A methionine in one of the target's loops lies against a nanobody's framework and two of its binding loops at once. The target is an Activator of Hsp90 ATPase homologue 1/2-like C-terminal domain-containing protein from unclassified Mycoplasmatota. All structures and binding effects here are computed, and none are measured.

The target: MMKYKVDLLIDAPIEDVFELYTTQEHFENWEIGLKRIESEVLDIFSKDSVSYLIFDNHGQEMKMKMTIKDKIEPDYLDVVYEVAGAYNRCKNKFFQENGQTLWVMDVEFVFDKDMGIPIERFIEKTKSGMDIFKHYVIEQQMKK

The starting nanobody: EVQLVESGGGLVQAGGSLRLSCVASGITHDLYIMAWYRQPPGNERDWVATILFNIILYADSVKGRFTVSRDNAKNTLYLQMNSLEPEDTATYYCWDAQLDIWGQGTLVTVSS

Numbering is sequential along each chain. Each mutant is built on the best design so far, called the template, and compared with it.

## Trading bulk between loops

What does F53V/A97F do? It is predicted to stabilize the complex greatly, and becomes the template. In CDR2, valine trades phenylalanine's broad footprint for the target's M62 and V83. In CDR3, where alanine only grazed the target's K113, phenylalanine covers G85, F111, K113 and M115 and makes a backbone hydrogen bond to K113. That added coverage plausibly helps, though either replacement could contribute.

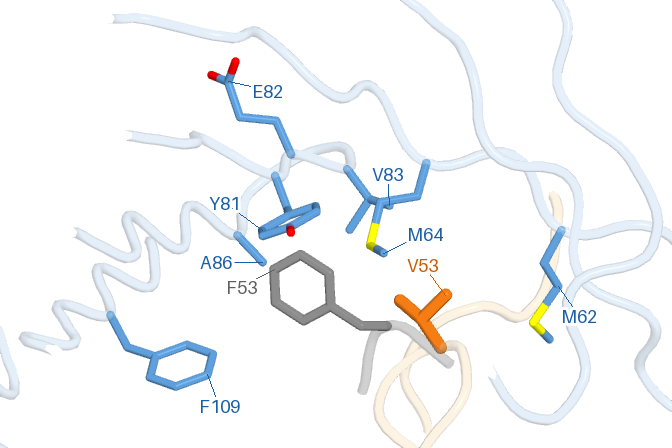
F53V near target M62, M64 and V83, with the old side chain gray, the new one orange and target residues blue. Only one of the repeated predictions is pictured each time, with dashes for its possible hydrogen bonds; the description keeps to bonds found in a majority of the models.

## An isomer and a glycine

How does I33L/N54G fare? It is predicted to destabilize the complex badly. Leucine in CDR1 settles against the target's M115, which isoleucine only brushed, but glycine in CDR2 gives up asparagine's packing on the target's F55. Several hydrogen bonds elsewhere also vanish, suggesting that the loops shift.

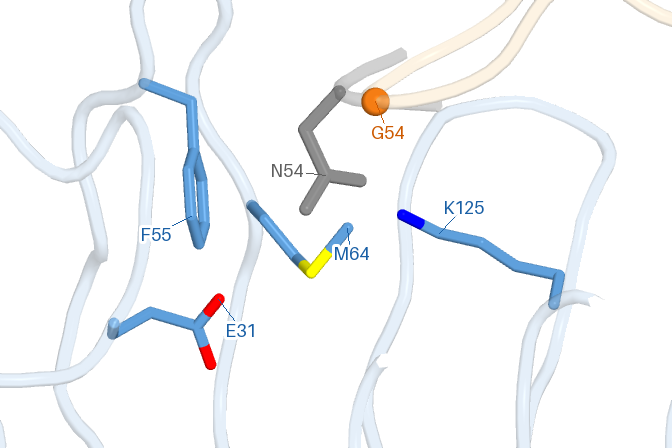
N54G with target E31, F55, M64 and K125.

## Moving charges around

What about D30V/L31R/I56E? The prediction is a more stable complex, so all three replacements join the template. In CDR1, V30 swaps a hydrogen bond to the target's Q60 for packing on M62, a natural partner for a nonpolar side chain. Position 31 still just skims that methionine, and position 56 in CDR2 keeps its backbone bond to the target's K125.

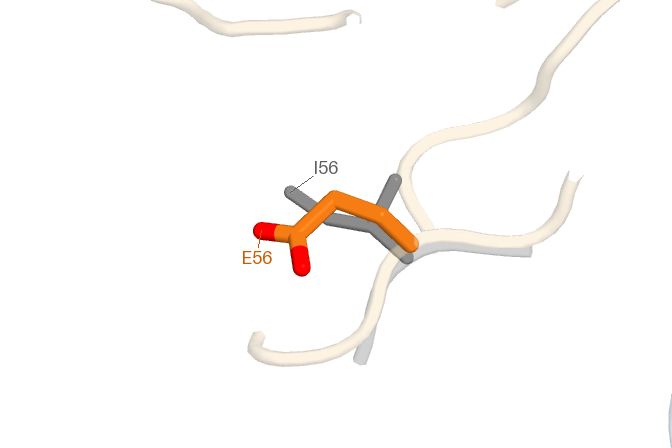
I56E, with no target residue close enough to draw.

## An amide and a valine

Does V53N/F97V matter? Predicted stability hardly moves, and the template stays. N53 touches the target's M64 and V83, as valine did. V97 keeps the target's K113 and M115 while losing G85, F111 and D112, and the binder's I33 picks up G85. The ring at 97 appears dispensable in this combination.

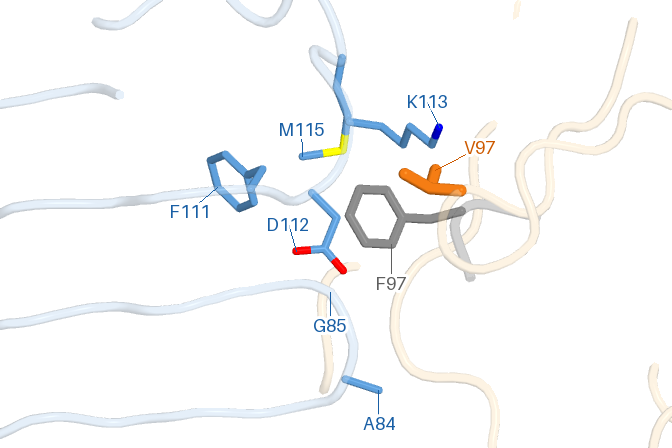
F97V with target G85, F111, K113 and M115.

## Relocating a tyrosine

What comes of Y32S/L52Y/E56Q? It is predicted to destabilize the complex. In CDR1, little S32 retains the target's V83 but loses M62 and the hydrogen bond to the target's K63 backbone. In CDR2, Y52 extends from the target's F111 to A86 and F109, while Q56 keeps its backbone bond. The missing ring at 32 is a plausible cost.

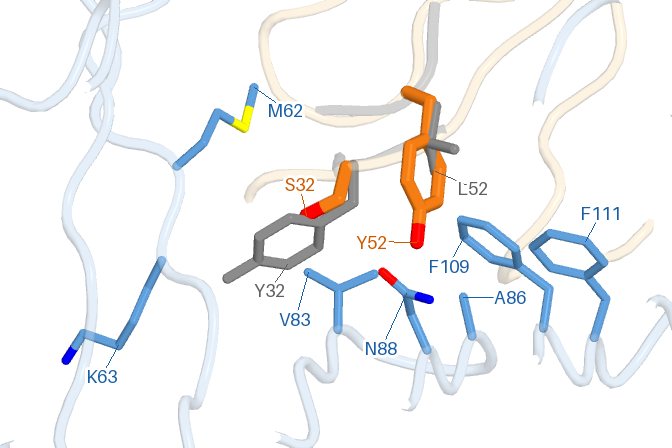
Y32S and L52Y with target M62, V83, F109 and F111.

## A glycine and a hydroxyl

Where does I33G/F97Y lead? Predicted stability drops sharply. Y97 keeps most of phenylalanine's packing and adds hydrogen bonds to the target backbone at G85, D112 and K113. G33 has no lasting contact, but isoleucine had little to lose. Glycine may loosen CDR1, since the binder's Y32 loses its hydrogen bond.

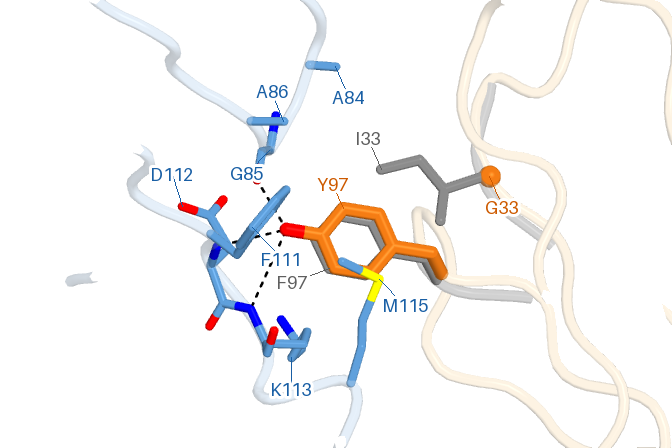
F97Y and I33G with target G85, D112, K113 and M115.

## Long, flexible side chains

How about Y32R/N54M? This pair is predicted to destabilize the complex. R32 preserves the hydrogen bond and the contact with the target's V83, but both it and the binder's V30 come off the target's M62. M54 reaches that methionine while staying on the target's F55, which apparently does not compensate.

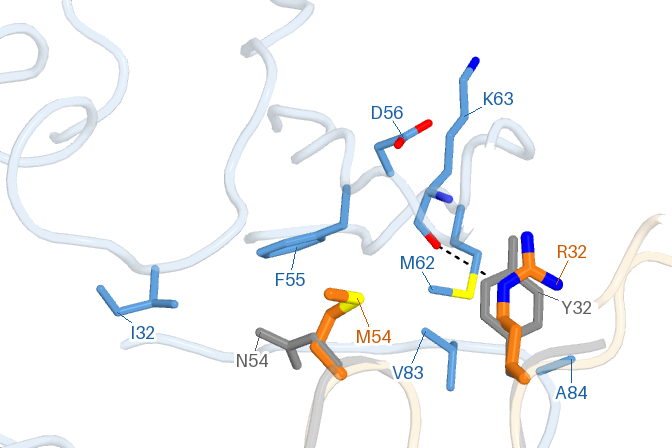
Y32R and N54M with target F55, M62, K63 and V83.

## Three aromatic rings

What does Y32F/L52F/F97Y bring? Predicted stability is essentially unchanged, so the template stands. F32 lacks the hydrogen bond but holds the target's M62 and V83 and adds A84, suggesting that the ring matters more than the hydroxyl. F52 adds the target's A86 and F109, and Y97 again bonds to the target backbone. Its tolerance here points toward I33G as the earlier liability.

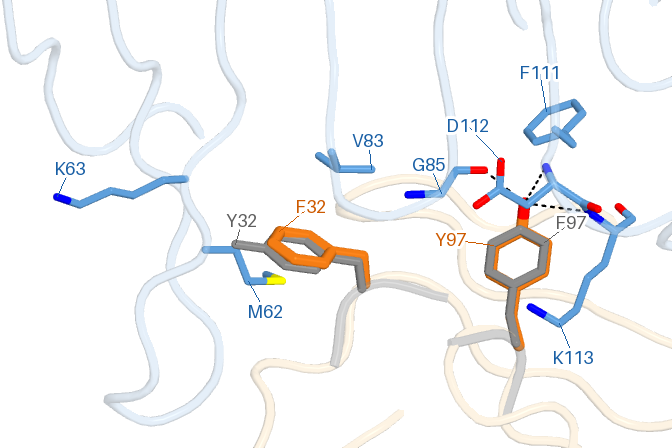
F97Y and Y32F with target M62, V83, G85 and K113.

## Phenylalanine and glutamate

And V53F/D100E? A large destabilization is predicted. F53 keeps the target's M64 and V83 and spreads onto F55, M62 and K63, while E100 in CDR3 forms a salt bridge with the target's K113. However, the binder's N54 loses the target's F55, and its W95 loses K113. The larger side chains may crowd out their neighbors.

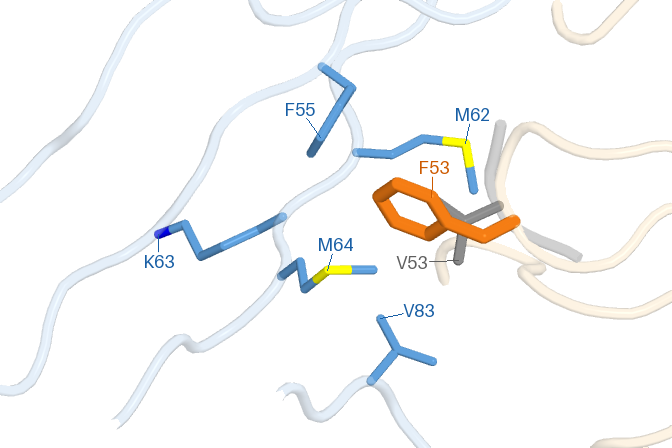
V53F with target F55, M62, M64 and V83.

## Relocating a tryptophan

What happens with V30Y/W95E/F97W? The complex is predicted to be far less stable. Y30 adds packing and a hydrogen bond at the target's E61, and W97 keeps phenylalanine's partners while bonding to the target's D114 backbone. In CDR3, E95 replaces packing on the target's K113 and M115 with a salt bridge to K113, perhaps poor payment for uncovering a methionine.

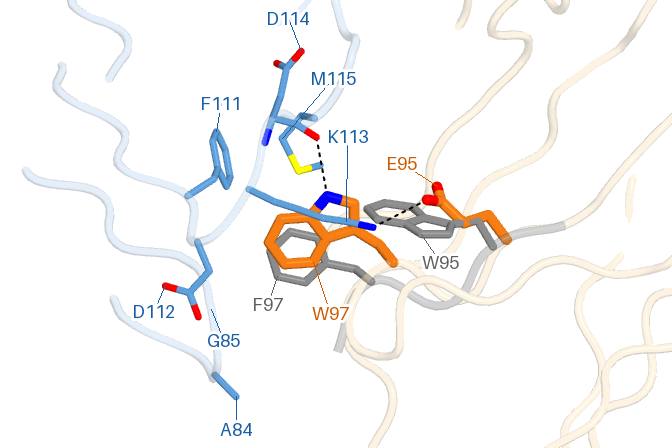
F97W and W95E with target F111, K113, D114 and M115.

## A leucine in, a leucine out

How does I33L/L57N turn out? It is predicted to destabilize the complex severely, with no reliable binding arrangement emerging. In the template, CDR2's L57 lies on the target's I117, R121, F122 and K125. Asparagine seems ill suited to those greasy groups and side-chain stems, though I33L also appeared in an earlier setback.

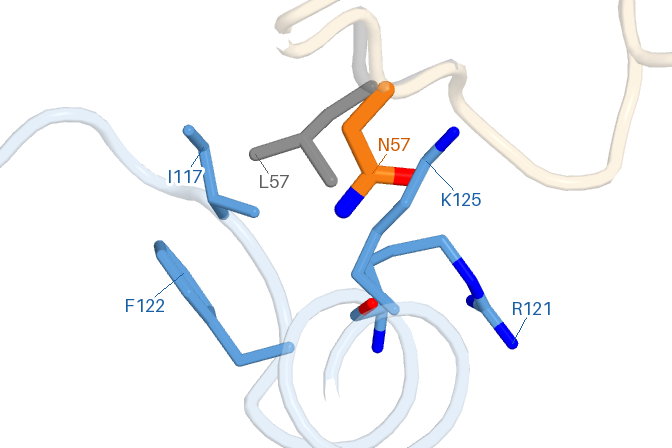
L57N laid onto the template's pose, with target I117, R121, F122 and K125.

## Around the target's F111

What follows from L52R/F97I? Predicted stability falls steeply, and the nanobody's placement becomes uncertain. Both original side chains touch the target's F111. Since valine was tolerated at 97, a charge forced against that ring by R52 is the likelier problem.

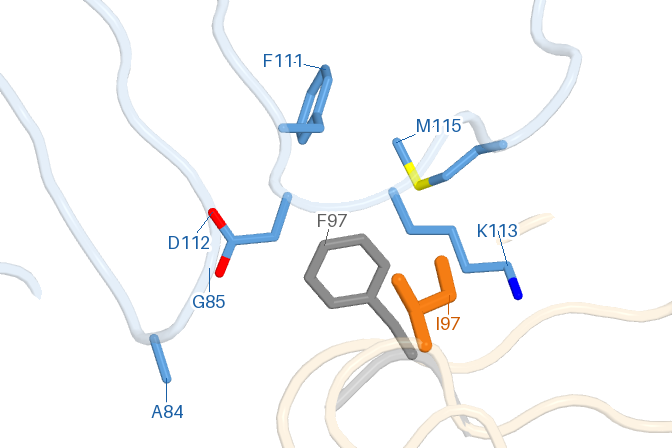
F97I laid onto the template's pose, with target G85, F111, K113 and M115.

## Arginine, alanine and glutamine

What is the effect of N54R/L57A/F97Q? It is predicted to destabilize the complex heavily. R54 stays on the target's F55, gaining a salt bridge to E31 and a hydrogen bond to the I32 backbone. But A57 retains only the target's R121, and Q97, though bonded to the target's G85, leaves F111 and M115. Lost nonpolar packing probably outweighs the new polar links.

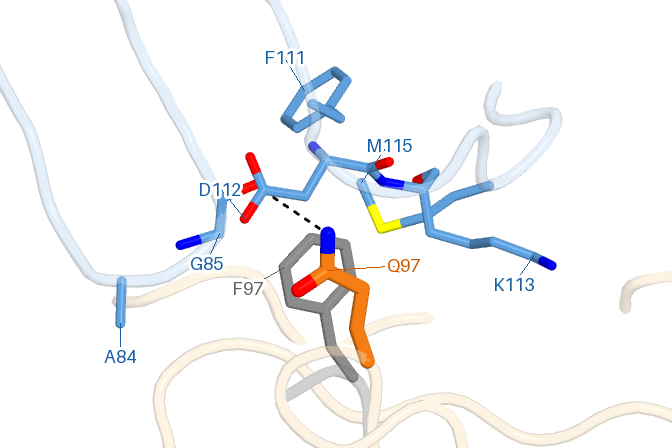
F97Q with target G85, F111, K113 and M115.

## Two aspartates

What does V53D/F97D yield? The predicted complex is greatly destabilized and has no dependable pose. In the template, these positions face the target's M64 and V83, and its F111 and M115, respectively. Burying carboxylates there would likely cost favorable interactions with water.

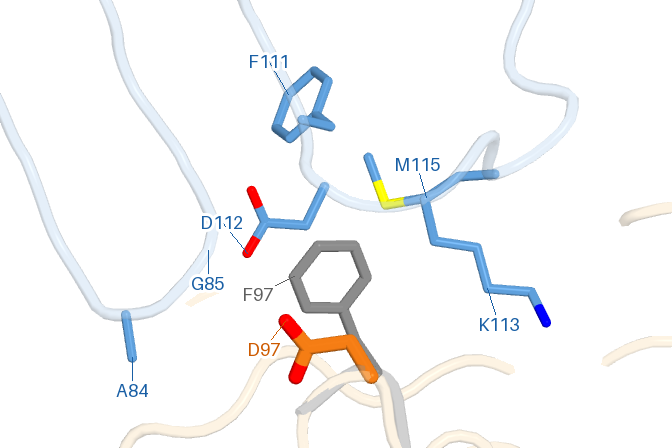
F97D laid onto the template's pose, with target F111, D112, K113 and M115.

## A proline and an acid

Does V30P/Q98E make a difference? It is predicted to leave stability about level, and is not carried forward. P30 only brushes the target's M62, where valine packed, and E98 in CDR3 stays marginal near the target's A84 and K113. Both positions seem peripheral.

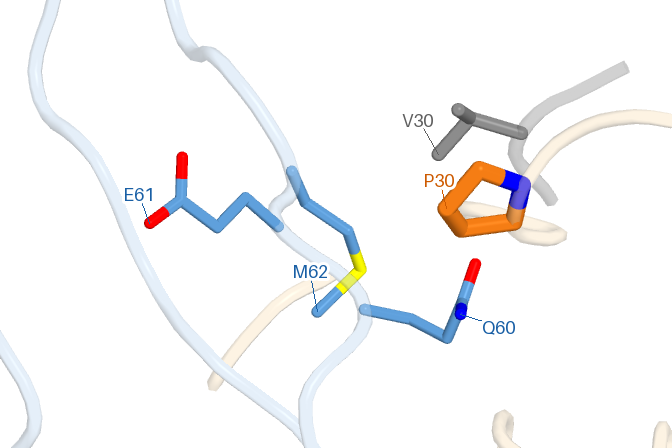
V30P with target Q60, E61 and M62.

## What this target wants

The best design carries D30V/L31R/F53V/I56E/A97F and is predicted to form a far more stable complex than the starting nanobody.

Its sequence: EVQLVESGGGLVQAGGSLRLSCVASGITHVRYIMAWYRQPPGNERDWVATILVNIELYADSVKGRFTVSRDNAKNTLYLQMNSLEPEDTATYYCWDFQLDIWGQGTLVTVSS

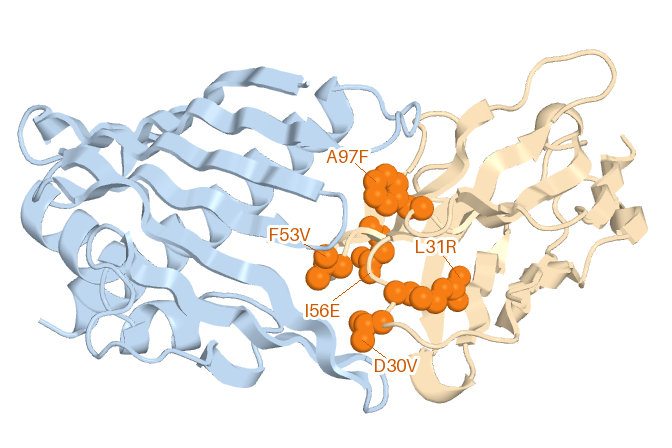
The final complex, target pale blue and binder pale orange, with side chains that differ from the start as orange spheres.

Because replacements always came in groups, each preference is an inference. The predictions favor a ring at binder position 32 over the target's M62 and V83, and a compact, uncharged residue at 53 against M64 and V83. They favor leucine or phenylalanine at 52 beside the target's F111, and leucine at 57 on I117 and F122. Around the target's K113 and M115, they favor tryptophan at 95 and phenylalanine at 97, with tyrosine or valine tolerated at 97 in some combinations.

The binder's I33 and N54 seem best left alone, as every mutant altering either fared worse. Its framework contributes too: Y37 bonds to the target's M115 backbone, W47 covers I117 and P118, and the binder's D60 and K63 pair with the target's R121 and E124. Above all, the predictions disfavor putting charges at 52, 53, 95 or 97, or trading nonpolar packing for extra polar bonds.